# Side-chain changes in a minibinder against Janibacter 8-oxo-dGTP diphosphatase

The target is 8-oxo-dGTP diphosphatase from Janibacter.

Target sequence: MGLLVTGERVLLAHRHPLRRHYPDCWDGVGGHIEAGESPEQALVRECQEELGVTVTRWRRLAPPVTAWADDLELHPFVVDAWRGTPTNLAPDEHDDLAWVDPGTLGSLRLAHPGLAPLVTTAMSR

Starting binder sequence: MSKEKIEQLRFYRQLFIDAVSKFSLEERLKLFKQSLDQSIEFLEEQTKDKEIVEKLRKEFIEKFLEKIKSR

This is the structural model for those sequences.
Amino acid sequence: MGLLVTGERVLLAHRHPLRRHYPDCWDGVGGHIEAGESPEQALVRECQEELGVTVTRWRRLAPPVTAWADDLELHPFVVDAWRGTPTNLAPDEHDDLAWVDPGTLGSLRLAHPGLAPLVTTAMSR
Amino acid sequence: MSKEKIEQLRFYRQLFIDAVSKFSLEERLKLFKQSLDQSIEFLEEQTKDKEIVEKLRKEFIEKFLEKIKSR
Repeated sequence: MGLLVTGERVLLAHRHPLRRHYPDCWDGVGGHIEAGESPEQALVRECQEELGVTVTRWRRLAPPVTAWADDLELHPFVVDAWRGTPTNLAPDEHDDLAWVDPGTLGSLRLAHPGLAPLVTTAMSR
Repeated sequence: MSKEKIEQLRFYRQLFIDAVSKFSLEERLKLFKQSLDQSIEFLEEQTKDKEIVEKLRKEFIEKFLEKIKSR
């Protein structure tokens, strides 16, 4: 899971209403890690595939967390440098992208229990 | 209800308390209330035991207030 950060803003993706888990919730960018792929490789691939950006600087934000809906192990990263402009290239996965600041974060319904503290941590850097 | 999920939620709530410390008091209160309400919703999806949910809600509120008062 990747959190693209600029200033106090974090890019979140609104999960498509037809998604099996956490429909209509805001989430970081990412999905399943593929066979033979590291969490970092999955981050880079998913940012390219879903947003059309090439990540150039990232760091691990926290130890892995569990998404309660499917017990998926999520590896949270902050992405603070990239090439390209984030564009929703996965309309079946997300129906919106938004830059979220601290003033608007509290009004969003977030996926899985760990996301709010992770996003808040990313914003406070 | 899994004890593992409760401990994960305690970890997330502590991480949240630390992360919001850099915001104004008004912003911290707003972020806490909405984040707490969402955490309680996740708990209510996991268990129908209303006593355990209320106990955890009170625990999370108390820990947040302790952090505010230590300033």

Every structure and effect reported here is a computational prediction, not a measurement.

## Round 1: L9F and S39F

The binder changes L9F and S39F bring a decline in predicted affinity from the starting design, which remains the baseline. Binder L9, in helix 1, originally rests against target W68, while S39, in helix 2, has no steady partner. The variant cannot be placed reliably on the target, so crowding by the new rings is only a possibility.

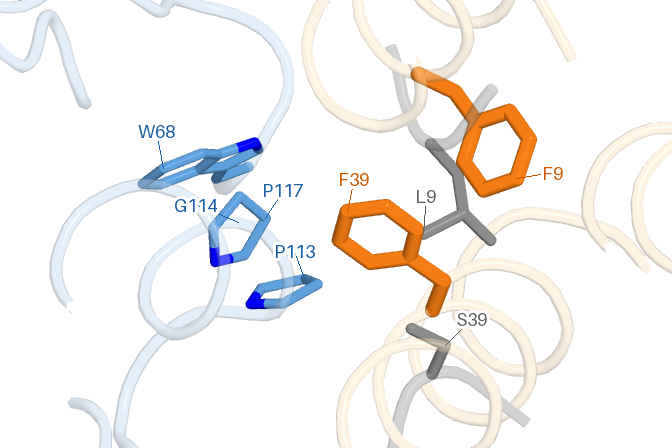
Binder changes S39F and L9F near target W68, P113 and P117, with old side chains gray, new ones orange and target residues blue. Throughout, dashed lines are the polar contacts of just the one model drawn; the text counts only contacts that most of the models share.

## Round 2: K5I, K22Q and K30Q

Together, K5I, K22Q and K30Q are expected to weaken the complex. In the baseline, binder K5 lies against target W68, while K22 and K30 hydrogen-bond to the backbone of target S124 and G103, respectively. Replacing the lysines removes positive charge and some reach, but the variant's placement is too uncertain to show which matters.

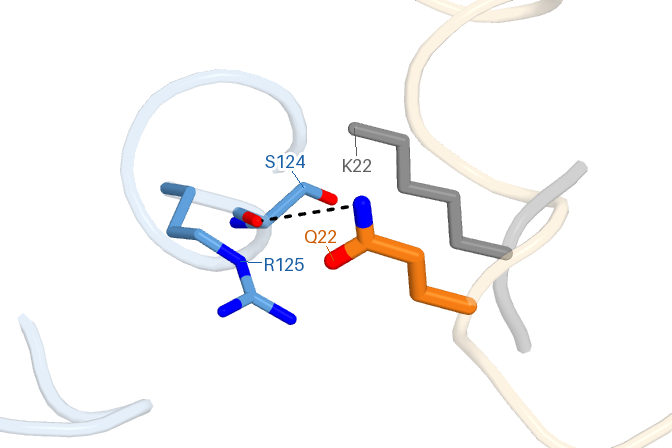
Binder change K22Q beside target S124 and R125.

## Round 3: K5R, L9F and L15A

For K5R, L9F and L15A, predicted binding is much lower. Binder K5 and L9 both meet target W68 in the baseline, and L15 covers target P117 and L118. Alanine would plausibly leave that nonpolar patch exposed, although no dependable arrangement emerges to confirm it.

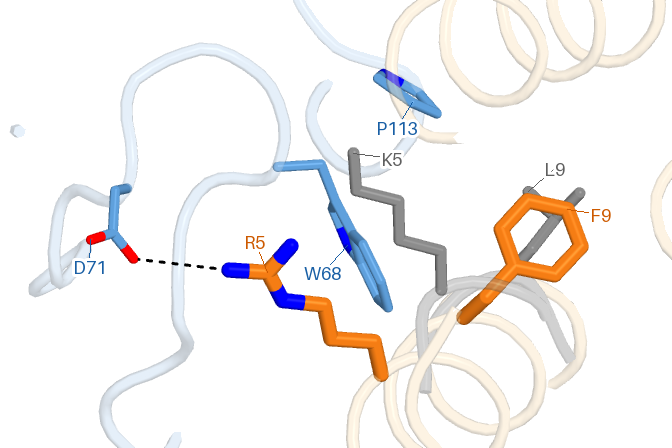
Binder changes K5R and L9F near target W68, D71 and P113.

## Round 4: F16L and A19G

With F16L and A19G, the binder is predicted to engage the target far more readily, and this variant becomes the baseline. Binder F16 contacts target P117, whereas L16 reaches target T120 as well. G19 trades alanine's packing against target T120 and T121 for a hydrogen bond from its own backbone to target S124.

The binder also shifts. Its V20 and F23 gain target T120 and its E27 gains target P102, while K5 leaves target W68 and Q8 loses its hydrogen bonds to target T66 and W68. Smaller side chains may let this end of helix 1 settle closer, though neither change is tested alone.

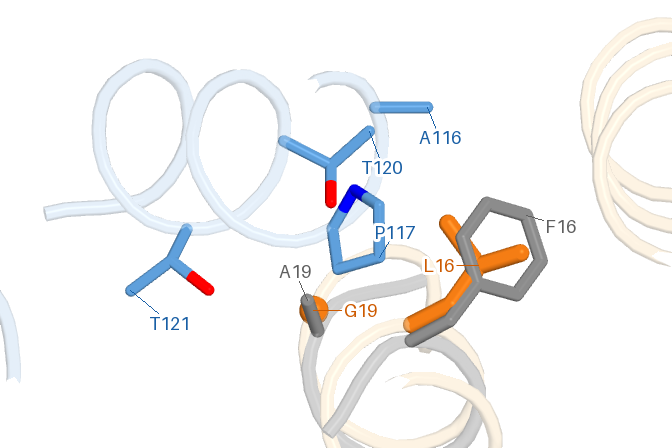
Binder changes A19G and F16L beside target A116, P117, T120 and T121.

## Round 5: L16M and F23L

Predicted affinity for the L16M, F23L variant drops sharply. Binder M16 keeps target P117 but exchanges target T120 for A116. In the binder's loop, F23 spans target P102, T120 and M123, of which leucine retains only P102. Both changes withdraw from target T120, suggesting that coverage there matters.

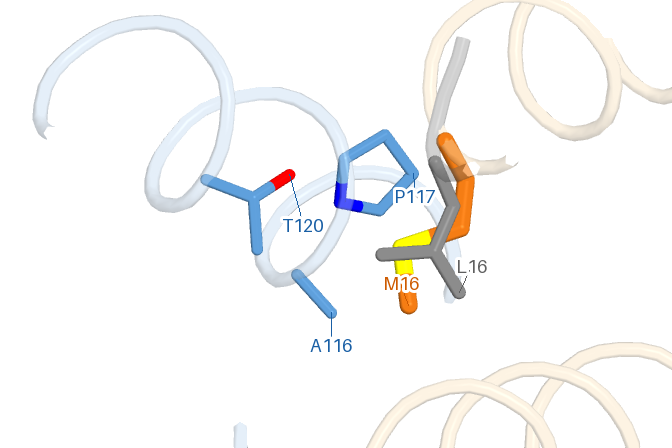
Binder change L16M beside target A116, P117 and T120.

## Round 6: K5Y, F23H and F42M

The K5Y, F23H, F42M variant should, by prediction, bind far less tightly than the baseline. Binder K5 only grazes the target beforehand, but F23 covers the patch around target P102 and F42 rests on target P113. A more polar ring at 23 and a flexible chain at 42 may suit these prolines poorly, though the new contacts are unresolved.

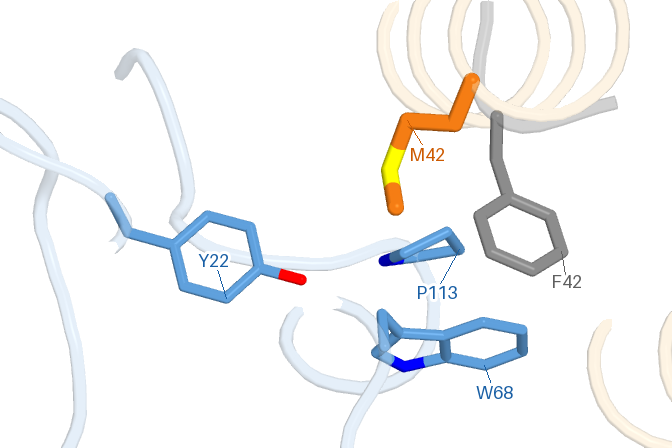
Binder change F42M, overlaid on the earlier design's pose, with target Y22, W68 and P113.

## Round 7: Q8E, L9F and F11Y

Q8E, L9F and F11Y yield an improvement in predicted affinity, and all are carried forward. Where binder Q8 hardly reaches the target, E8 packs against target V65 and A67 and hydrogen-bonds to the target's T66 side chain and T66 and A67 backbone. A carboxylate is well suited to accepting such bonds from an exposed loop.

Binder Y11 finds target P63, where F11 had no steady contact, and Y12 gains a bond to that proline's backbone. F9 loses leucine's contacts with target W68 and P113, and G19 loses its bond to target S124. The contacts point to E8 and Y11 without isolating either.

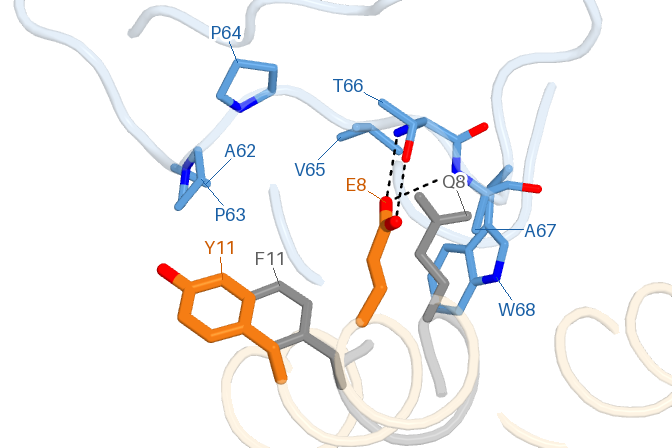
Binder changes Q8E and F11Y along target P63, V65, T66 and A67.

## Round 8: Q34K and S39F

Q34K with S39F is expected to weaken the complex considerably. Binder Q34, in helix 2, hydrogen-bonds to the backbone of target L105, G106 and L108, and lysine keeps only the last. An amide can both donate and accept, whereas lysine only donates, which may explain the loss. New packing of binder F39 against target P113 does not rescue the variant.

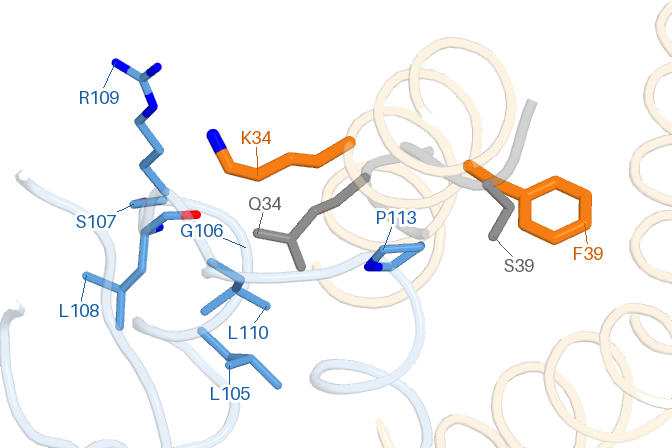
Binder changes Q34K and S39F with target L105, G106, L108 and P113.

## Round 9: Y11L and E27R

For Y11L and E27R, computed binding is far lower. Binder L11 loses the tyrosine's contact with target P63. E27 sits against target P102 and G103, bonding to the latter's backbone, whereas R27 forms a salt bridge with the target's E8. The binder shifts and its Y12 loses target W68 and L118, so the new ion pair appears to come at the expense of the wider fit.

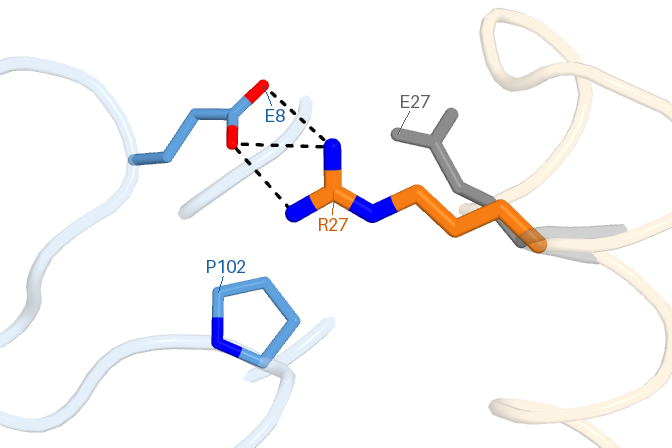
Binder change E27R with target E8 and P102, the old binder overlaid on the new pose.

## Round 10: F9W and L15N

Carrying F9W and L15N, the binder is modelled to bind much less readily. Neither ring at binder position 9 holds a steady contact. L15 loosely borders target A62, P117, L118, T120 and T121, while asparagine only brushes target P117, and binder Y12 loses target W68. A polar amide may be a poor match for this largely nonpolar surface.

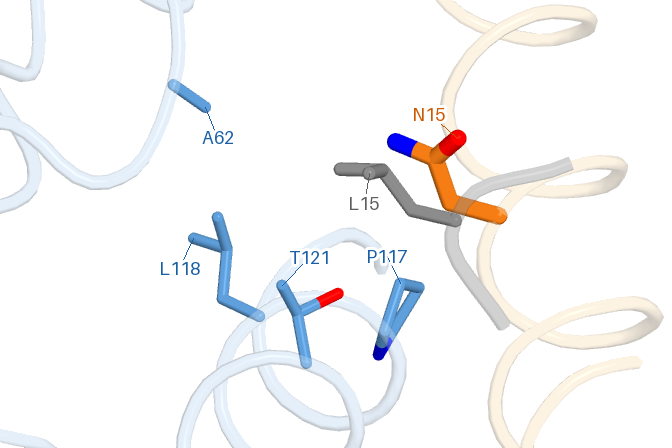
Binder change L15N near target A62, P117, L118 and T121.

## Round 11: S35F and Q46S

Predicted affinity goes up for the S35F, Q46S variant, which becomes the baseline. Binder S35, in helix 2, scarcely reaches target P113, but F35 lies against both target P113 and P117. Binder F9 also gains target A67 and L15 gains target P117 and T121, although F23 loses target M123.

Aromatic faces pack well against proline rings, and binder position 46 has no steady contact before or after. F35 is therefore the likelier contributor, though the changes are not separated.

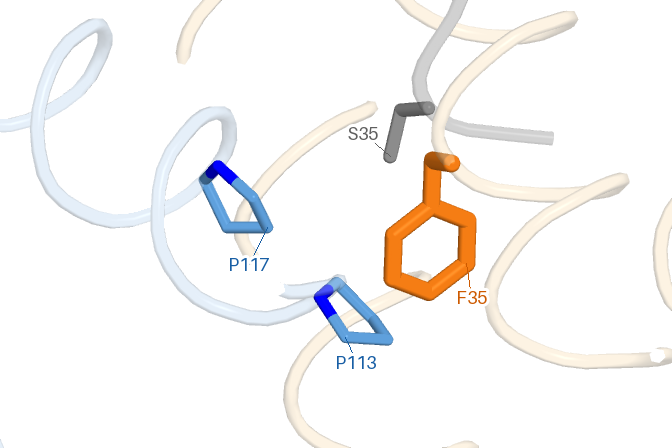
Binder change S35F beside target P113 and P117.

## Round 12: L16R, L31D and F42Y

The L16R, L31D, F42Y variant is expected to bind far less tightly than the baseline. There, binder L16 covers target A116 and P117, L31 covers target L105 and G106, and F42 meets target Y22, W68 and P113. The variant has no trustworthy placement, but burying charges where leucines sat is a plausible cost.

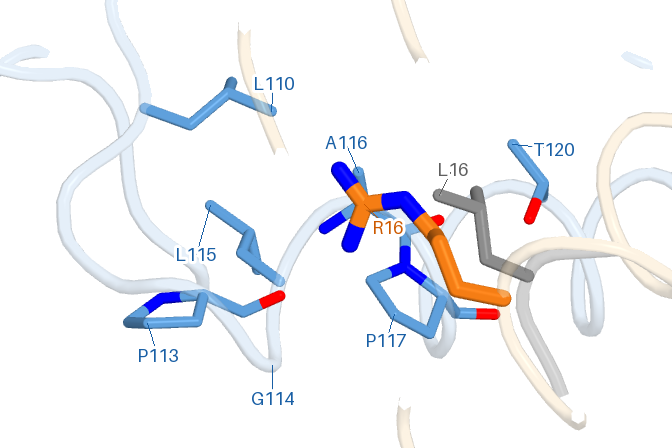
Binder change L16R, overlaid on the earlier design's pose, with target A116, P117 and T120.

## Round 13: E8Q, Y11F and Q38N

E8Q, Y11F and Q38N produce a large decline in predicted affinity. Binder Q8 keeps the backbone bonds to target T66 and A67 but loses the bond to the threonine side chain. F11 still meets target P63. The shorter N38 retains target P113 but gives up glutamine's contact with target H112 and its bond to the target L110 backbone. Even conservative changes seem costly where charge and reach set the hydrogen bonds.

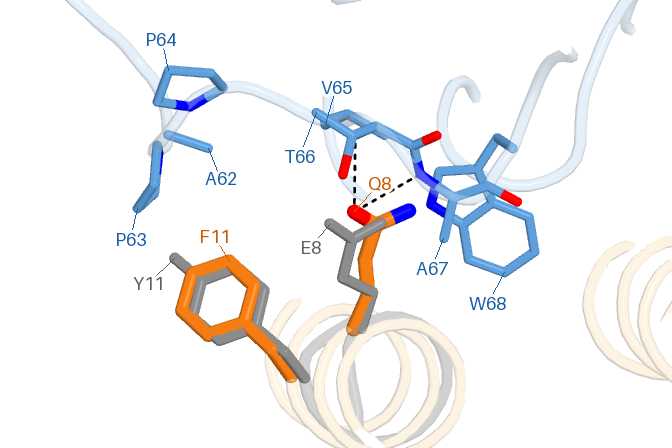
Binder changes E8Q and Y11F along target P63, T66 and A67.

## Round 14: Y11R, F23L and Q34S

Y11R, F23L and Q34S are expected to weaken the complex greatly. Binder R11 loses target P63, and L23 keeps target P102 but not T120. S34, apparently too short for glutamine's bonds to the backbone of target L108 and L110, merely skims target G106. With contacts thinning at every changed site, no single cause stands out.

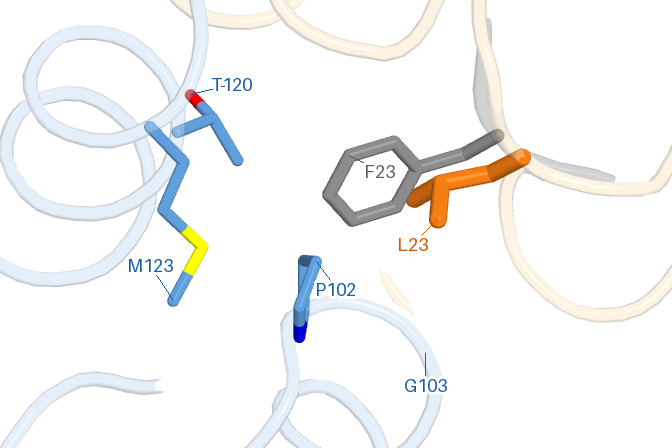
Binder change F23L near target P102, T120 and M123.

## Round 15: L16V, E27S and Q34F

For L16V, E27S and Q34F, modelled binding is much lower. In the baseline, binder L16 lies against target A116 and P117, E27 bonds to the backbone of target G106, and Q34 to that of target L108 and L110. Valine and serine are shorter, and a phenyl ring cannot replace an amide's hydrogen bonds. These explanations are tentative because the variant's position is unresolved.

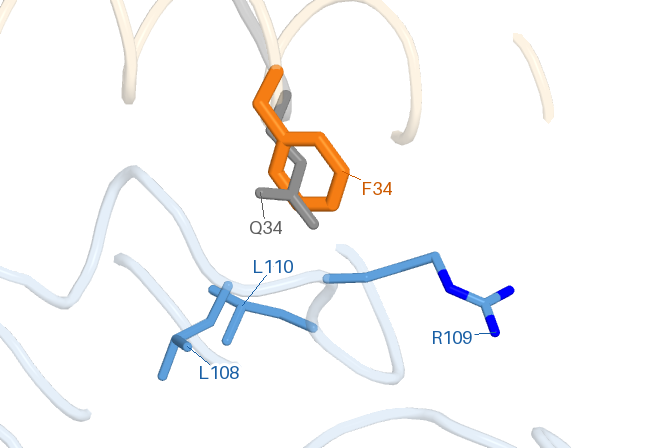
Binder change Q34F, overlaid on the earlier design's pose, with target L108, R109 and L110.

## Round 16: Y11V, Y12K and V20L

With Y11V, Y12K and V20L, the binder is predicted to bind far less readily. Binder Y12 spans target V65, W68, G114, P117 and L118, of which lysine keeps only G114. V11 loses target P63, while L20 meets target T120 as valine does. Binder E8 also loses its hold on target A67, suggesting that the tyrosines help seat helix 1.

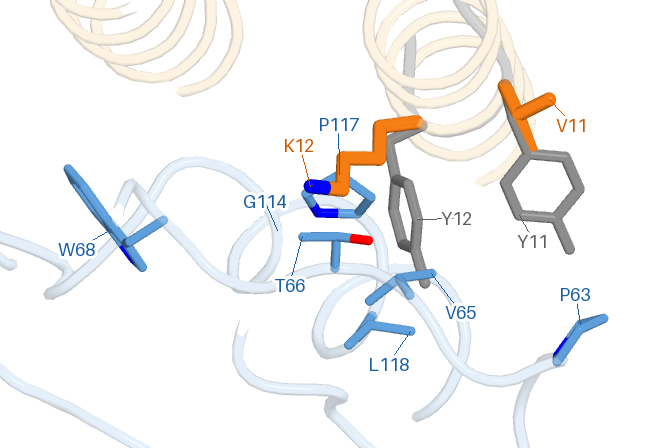
Binder changes Y12K and Y11V among target P63, V65, W68, G114, P117 and L118.

## Round 17: E8H and G19R

Predicted affinity for the E8H, G19R variant falls steeply. Binder H8 touches target A67 but makes none of glutamate's hydrogen bonds. R19 replaces glycine's backbone bond to target S124 with packing against target T120 and T121 and a bond to the latter. Those new contacts may not repay the loss at position 8, or the added bulk may itself be unfavorable.

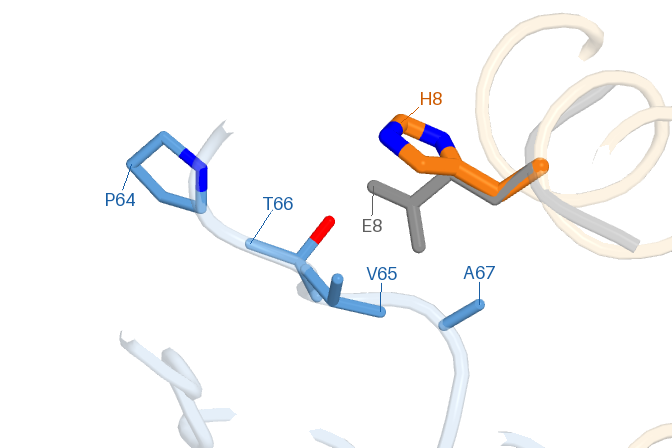
Binder change E8H beside target V65, T66 and A67.

## Round 18: F9Y, L15F and F23Y

The F9Y, L15F, F23Y variant should bind much less tightly than the baseline, according to the prediction. Beforehand, binder F9 contacts target A67 and W68, L15 contacts target P117 and T121, and F23 contacts target P102 and T120. Added hydroxyls and a larger side chain at 15 could disturb this packing, but no reliable complex is available to show it.

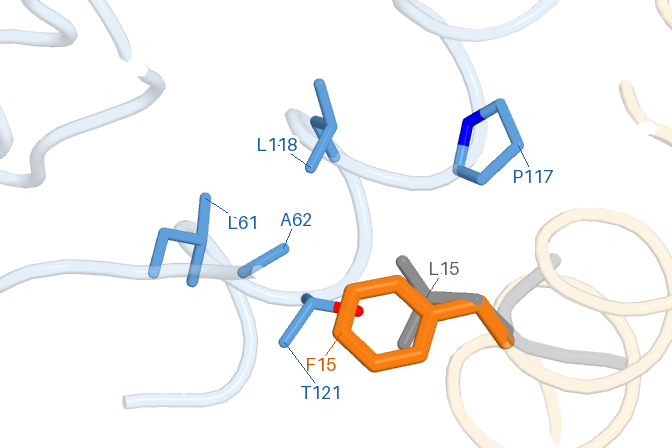
Binder change L15F near target A62, P117, L118 and T121.

## Round 19: S39D and F42L

S39D and F42L give a large decline from the baseline in predicted affinity. Binder D39 loses serine's faint contact with target P113. L42 keeps target W68 and P113 but, unlike phenylalanine, misses target Y22, and Q38 loses target H112. The missing ring and the added charge could each contribute.

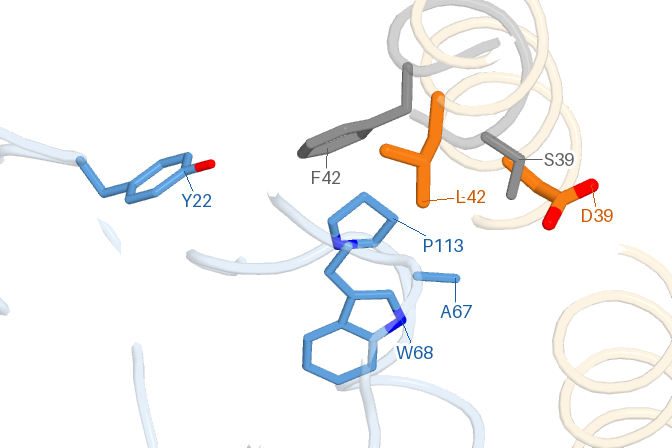
Binder changes F42L and S39D near target Y22, W68 and P113.

## The design with Q8E, L9F, F11Y, F16L, A19G, S35F and Q46S

The best design is the round 11 variant, which also carries the changes from rounds 4 and 7. It is predicted to bind far better than the starting design, and its interface is modelled with confidence.

Final binder sequence: MSKEKIEEFRYYRQLLIDGVSKFSLEERLKLFKQFLDQSIEFLEESTKDKEIVEKLRKEFIEKFLEKIKSR

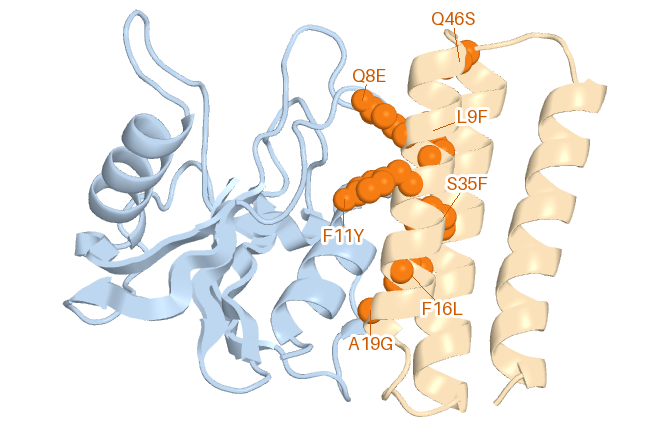
The whole final complex, with the target pale blue, the binder pale orange and side chains that differ from the start as orange spheres.

## What the predictions favor

Because the changes come in groups, preferences at single positions are inferences. The predictions favor nonpolar coverage of the target's prolines and their neighbors. Binder Y12 and F35, with leucines at 15 and 16, surround target P117. Tyrosine at 11 covers target P63, phenylalanine at 23 bridges target P102 and T120, and phenylalanine at 42 joins target Y22, W68 and P113. Larger is not always better, as leucine at 16 with glycine at 19 is favored over the bulkier starting pair.

Around this core, the predictions favor polar side chains that reach exposed loop backbone: glutamate at binder position 8 for target T66 and A67, glutamate at 27 for target G106, and glutamines at 34 and 38 for the target loop around L110.

They disfavor shortening these polar side chains or altering their charge, placing polar or charged groups at binder positions 15, 16 and 31, and removing the rings at 11, 12, 23 and 42. Variants with a more polar ring at 23, or with phenylalanine or aspartate in place of serine at 39, also fare worse in prediction.